A glutamate on a helix of the target, a bacterial antitoxin, stands out in the site examined here, because a stretch of nanobody backbone runs alongside it and forms hydrogen bonds with it. All structures and outcomes below are computed, so statements about binding describe the predicted quality of an interface and rest on no experiment.

Target sequence: MKYSDRQRVQKIYDYAVQLQEYIRKNDIEKEELLTQLPLQWLVTTPLYNMGEHCYYLSAAYKAKHAEISWTMIAGLRHRLVHDYDGTNWNIISEVVFEELPILIQQLERCLTEYENTGDC

Starting nanobody (VHH): QLQLVESGGGLVQAGGSLRLSCTASGSTGNMGWFRQGPGKEREFVAYIFSDDGDTYYADSVKGRFTISRDNAKNTLYLQMNSLKSEDTAVYYCAAFRGTILVGYLVWGKGTRVTVSS

A model of the two together, with the target as the first chain:
Amino acid sequence: MKYSDRQRVQKIYDYAVQLQEYIRKNDIEKEELLTQLPLQWLVTTPLYNMGEHCYYLSAAYKAKHAEISWTMIAGLRHRLVHDYDGTNWNIISEVVFEELPILIQQLERCLTEYENTGDC
Amino acid sequence: QLQLVESGGGLVQAGGSLRLSCTASGSTGNMGWFRQGPGKEREFVAYIFSDDGDTYYADSVKGRFTISRDNAKNTLYLQMNSLKSEDTAVYYCAAFRGTILVGYLVWGKGTRVTVSS
């Protein structure tokens, strides 16, 4: 089933917020993510799905919202789809702990725009 | 200021090949290629990560296009094989400036590729 641009932005936002809430509620620190395999598995799915929805956003939507680096977020799919030795968890931990809050704020602005312009 | 200069565009028959180059004026991070076809928005083509050299491609070009870079020459390449008329576009080199996900793209001037049937 195909999603609209509005539906995809909502999913990106929901995954980001749910991951941030999980980390906050469980007092998870960067060092735990760097060293504990179950946490690495846990963050992979939401981040990968965020990248997937970013990739499939329409070119028109991405051009309209160029303040968000959609290409870099879509690139998470490739950063996370590595064999046995592949994923750079230092990079992923920076995404989760330092950059996710900023991205959430950017996505909130996009979702406010959808409310102001009506249905997509 | 980082400057990106593309070259290698031209006219090519469908099924043919063409190689684009992009020379950077200084040190670059992640780099990629975008394109803008007639009457269309600029769209992603291919990207290469500076940290591990991993690559990813738009679905429309997978298996036909290969991105690579020569760090000694500060040059990014796009090898385009099995070209189709829908590949006709101005191709832009881009470099990402910022953190991992937050930042902006610096753009080259573009080079025109025309694929004739």

Residues are numbered sequentially along each chain, without an antibody scheme. The glutamate is target E99, and it meets binder T99 through V102 in the CDR3 loop. Binder Y47, F96 and L101 gather around target M72, while binder D51 forms a salt bridge with target R79. Each candidate carries one mutation in the binder and is compared with its parent, the best design up to that point.

The N30D variant is expected to bind the target more avidly than the starting nanobody. Binder N30 only grazes target M72 and R79, and D30 retains just the light contact with R79. Elsewhere, binder D54 comes to rest against target H82. A negative charge near the arginine plausibly helps, although no salt bridge appears between them in this model. This candidate becomes the parent.

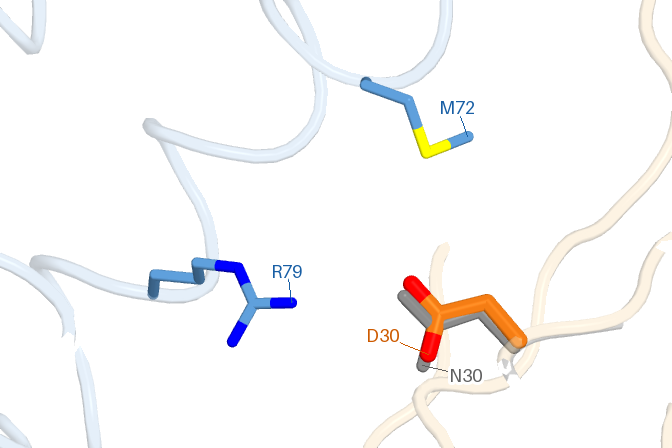
N30D is shown near target M72 and R79, with the old side chain in gray, the new one in orange and target residues in blue. These views use one predicted model apiece and draw its polar contacts as dashes; only those that persist from model to model count as bonds in the text.

Relative to the parent, I100F is predicted to strongly disfavor complex formation. Binder I100 lies against target I91, E94, V95 and E99, and its backbone forms a hydrogen bond with E99. With phenylalanine, the complex has no reliable model. The ring may be too large for a surface that accommodates a compact, branched side chain.

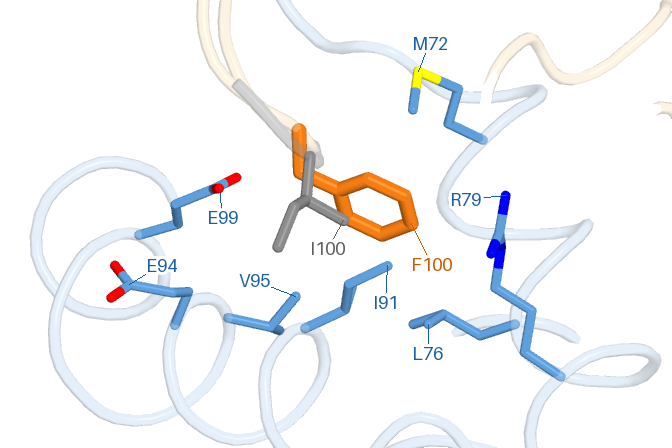
I100F is shown among target residues including I91, E94, V95 and E99.

With I100L, the computed affinity falls sharply. The variant cannot be placed with confidence, so the packing of I100 along the target helix has no counterpart to inspect. Leucine matches isoleucine in size and hydrophobicity but branches one carbon farther from the backbone. Together with the phenylalanine result, this suggests that the position depends on side-chain shape.

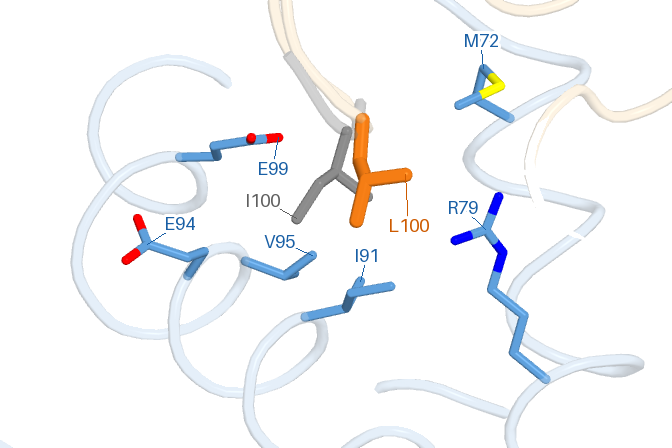
I100L is shown with target M72, R79, I91, E94, V95 and E99.

D51F is expected to yield a much looser binder. In the parent, D51 pairs with the positive charge of target R79 and touches target I91, whereas the variant has no dependable binding geometry. Phenylalanine could in principle pack against an isoleucine, but it cannot form the salt bridge, and its bulk may be hard to house here.

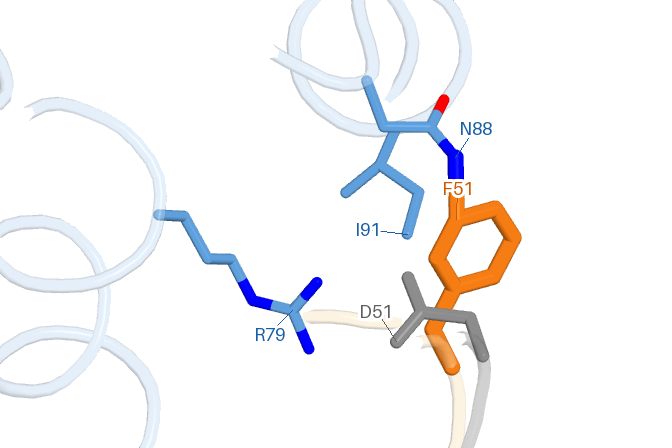
D51F is shown beside target R79, N88 and I91.

The G103S variant is predicted to bind far less avidly than the parent. Binder G103 forms a backbone hydrogen bond with S69 in a target loop, and the serine variant gives no trustworthy complex. Serine has the same backbone groups, so the likelier difficulty is that its side chain crowds the loop or restricts a conformation open to glycine.

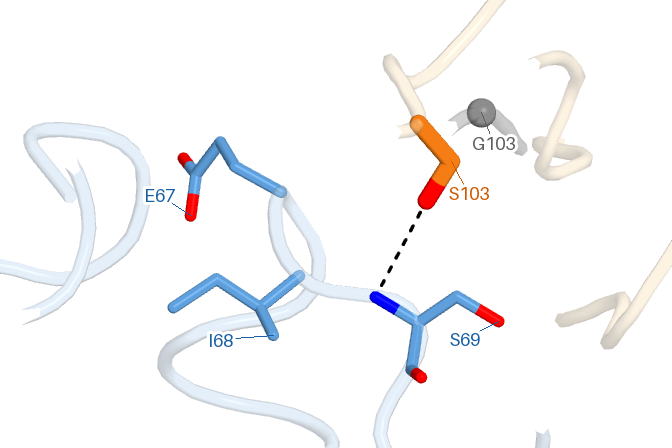
G103S is shown next to target E67, I68 and S69.

Relative to the parent, Y47F is predicted to favor complex formation. Binder Y47 contacts only target M72 in this parent, while F47 lies against both T71 and M72. Binder D30 also gains packing with M72. Removing the hydroxyl probably lets the ring sit more comfortably on this largely nonpolar patch. The mutation is carried forward with N30D.

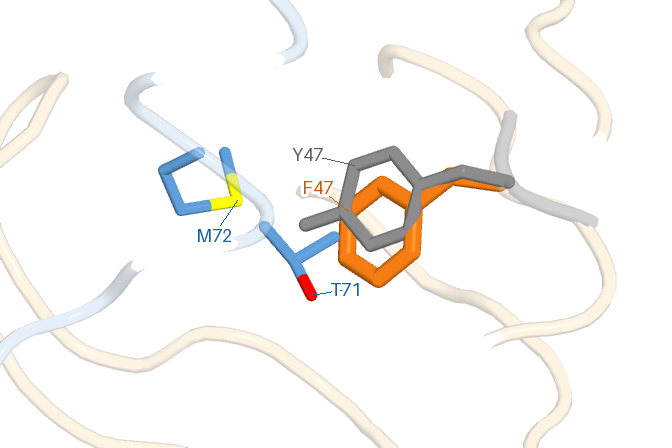
Y47F is shown against target T71 and M72.

With G103S applied to the new parent, the modelled affinity again falls steeply. The parent retains the backbone hydrogen bond from G103 to target S69, and the variant again lacks a credible placement. The same outcome with either ring at binder position 47 points to a local need for glycine.

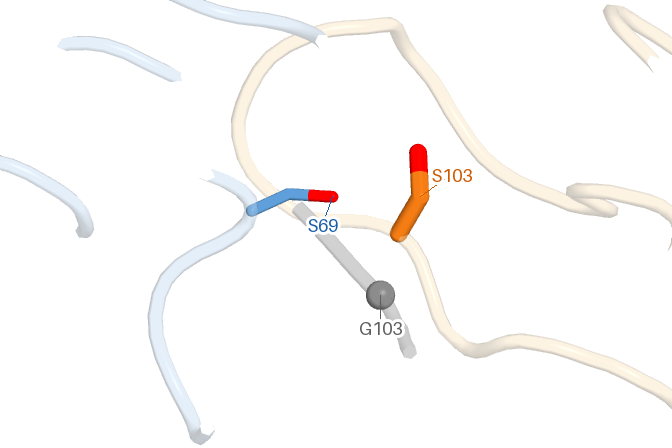
G103S is shown beside target S69.

D30L yields what is predicted to be a far looser binder. In the current parent, D30 both rests on target M72 and forms a salt bridge with target R79. No reliable complex emerges for the variant. Leucine might suit the methionine, but it gives up the charge pair, which supports the view that the carboxylate is what matters here.

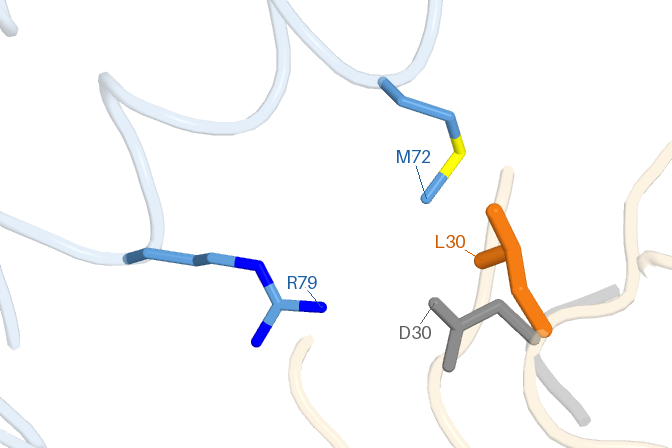
The D30L variant is overlaid on the parent's pose, near target M72 and R79.

The F47W variant is expected to bind much less avidly than the parent. Binder F47 fits against target T71 and M72, but with tryptophan the arrangement of the chains is uncertain. Since phenylalanine outranks both tyrosine and tryptophan, this patch appears to prefer a plain ring without added bulk or a polar group.

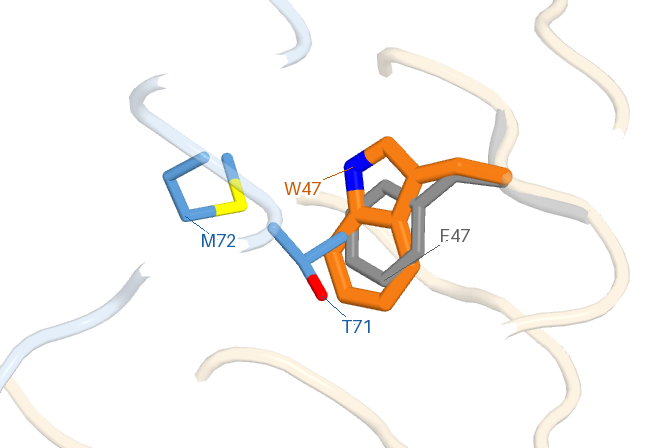
The F47W variant is superimposed on the parent's pose, with target T71 and M72.

Relative to the parent, Y56N is predicted to disfavor complex formation. In this parent, binder Y56 spreads across target Y55, A74 and G75. Asparagine leaves those residues and instead contacts target H78, forming a hydrogen bond with it, while binder F44 picks up target Y55. These gains apparently do not replace a broad ring lying over the small alanine and glycine of the helix.

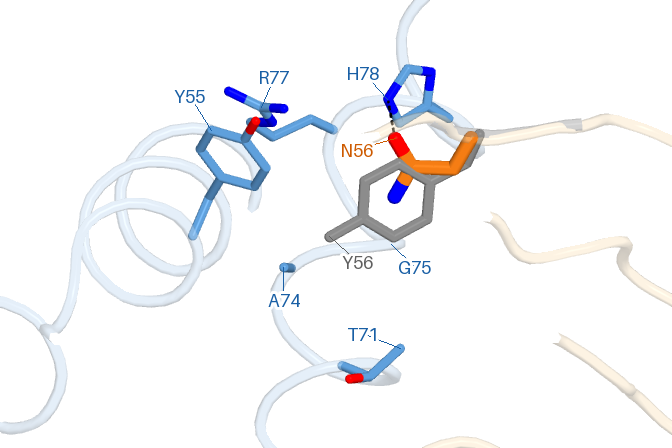
Binder Y56N is shown with target residues including Y55, A74, G75 and H78.

With L101P, the predicted affinity drops greatly. Binder L101 sits in a hydrophobic cluster of target M72, I73, L76 and V95, with its backbone hydrogen-bonded to target E99. The variant produces no convincing model. Proline has less reach, lacks the amide hydrogen and constrains the loop, so it probably disturbs both kinds of contact.

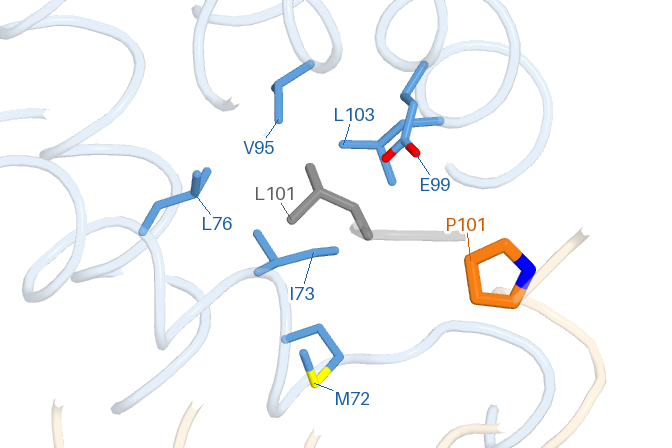
The L101P variant is placed on the parent's pose, among target residues including M72, I73, L76, V95 and E99.

L101R is computed to yield a much looser binder. The leucine's contacts with the hydrophobic cluster again give way to an undetermined binding mode. Arginine keeps the backbone amide and could in principle pair with target E99, but placing a long, charged side chain among nonpolar residues likely costs far more than such a pairing returns.

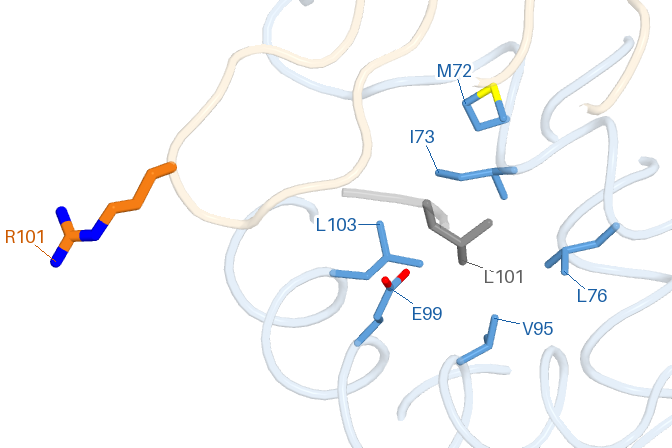
The L101R variant is overlaid on the parent's pose, with target M72, I73, L76, V95, E99 and L103.

The T55I variant is predicted to bind less avidly than the parent. Binder T55 makes a backbone hydrogen bond with target H78, whereas I55 only brushes that residue, and binder F49 also loses its contact with H78. Isoleucine may be a poor match because it adds nonpolar surface with little to pack against, but the contacts do not establish a cause.

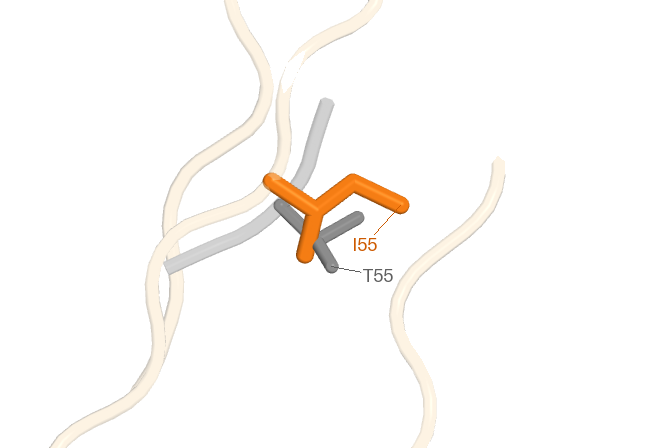
Binder T55I is shown with no target residue close enough to be drawn.

Relative to the parent, F49G is predicted to weigh heavily against complex formation. The ring of binder F49 covers target G75, H78 and R79, and without it the nanobody finds no well-defined position. Because target G75 has no side chain, a glycine opposite it presumably leaves a gap, and may also make the binder more flexible.

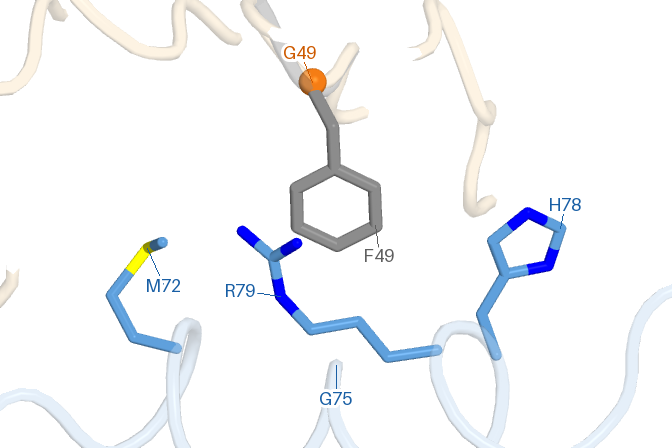
The F49G variant is superimposed on the parent's pose, near target M72, G75, H78 and R79.

With F96S, the modelled affinity falls. Binder F96 presses on target M72, which serine scarcely reaches. The wider interface also shifts: binder E41 trades target A60 for A63, binder D51 gains a hydrogen bond with target N88, and binder V102 meets target L103, while binder D54 loses target H78 and H82. Reduced coverage of the methionine is the simplest explanation, though these rearrangements may contribute.

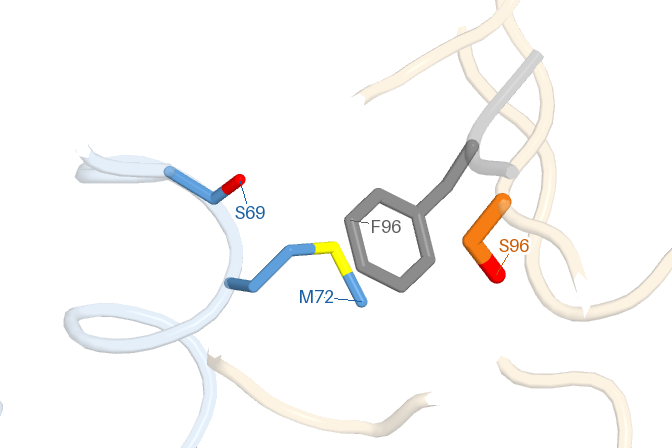
F96S is shown beside target S69 and M72.

V102W is expected to produce a far looser binder. Binder V102 nestles against target E99 and I102, and the tryptophan variant cannot be modelled with confidence. The large indole probably does not fit in the space that valine occupies and could push the neighboring CDR3 backbone away from E99.

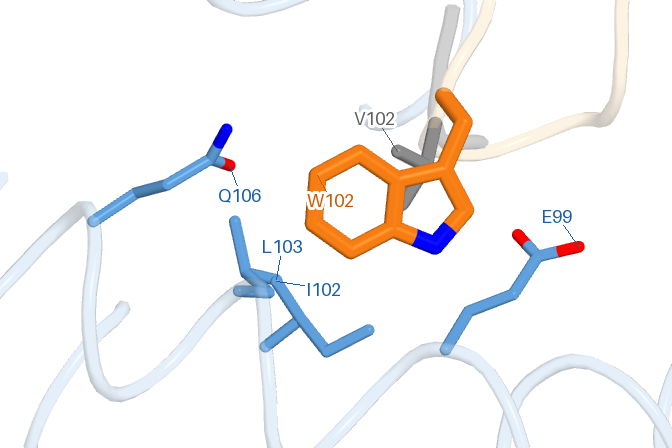
Binder V102W is shown with target E99, I102, L103 and Q106.

The T55H variant is predicted to bind more avidly than the parent. The backbone hydrogen bond from binder T55 to target H78 gives way to a marginal contact. Binder F49 and D54 also stop packing against H78, while binder F44 gains target Y55. These contacts do not explain the improvement, particularly as the lower-ranked T55I shares some of the same losses. The mutation is kept.

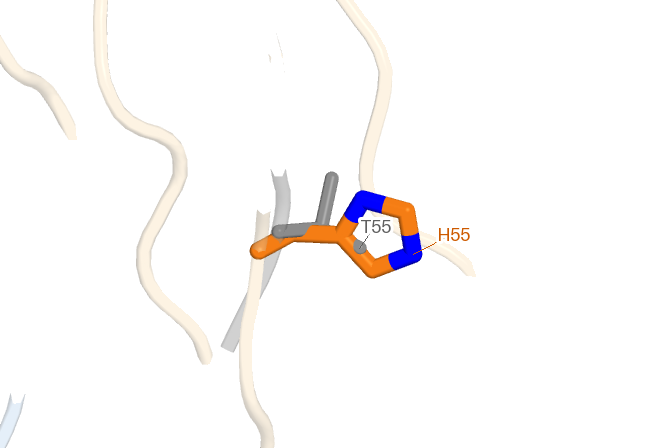
Binder T55H is shown in close-up, with no target residue near enough to appear.

The best design of the series combines N30D, Y47F and T55H. It is predicted to bind far better than the starting nanobody, and its interface is modelled with confidence.

Final nanobody: QLQLVESGGGLVQAGGSLRLSCTASGSTGDMGWFRQGPGKEREFVAFIFSDDGDHYYADSVKGRFTISRDNAKNTLYLQMNSLKSEDTAVYYCAAFRGTILVGYLVWGKGTRVTVSS

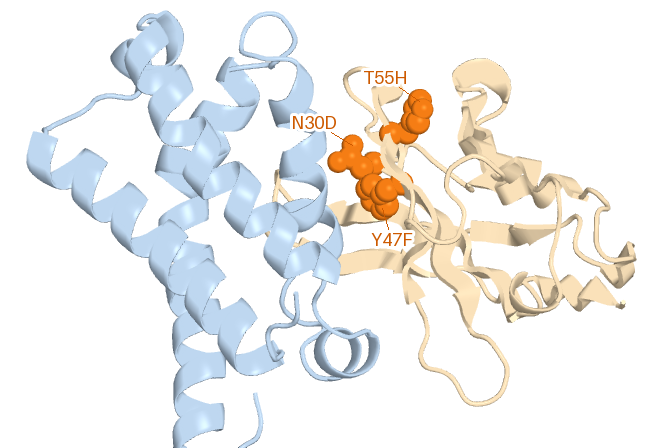
The whole final complex is shown with the target in pale blue, the binder in pale orange and the side chains that differ from the start as orange spheres.

The predictions favor a binder whose CDR3 backbone lies against target E99 and whose side chains closely fit the surrounding surface. That means isoleucine at binder position 100, leucine at 101 for the hydrophobic cluster, a compact valine at 102 and glycine at 103 beside target S69. Along the target helix from T71 to R79, they favor aromatic coverage, with binder F47 and F96 on M72 and binder F49 and Y56 over G75. Aspartates at binder positions 30 and 51 supply salt bridges to target R79. At binder position 55, histidine ranks above threonine and isoleucine, for reasons that remain unclear.

The changes to avoid, by the same predictions, are hydrophobic replacements for either aspartate, a larger or more polar ring at binder position 47, and small residues in place of the rings at 49, 56 and 96. The binder segment from 100 to 103 is best left intact, since every mutation tried there, even isoleucine to leucine, greatly lowers the predicted affinity.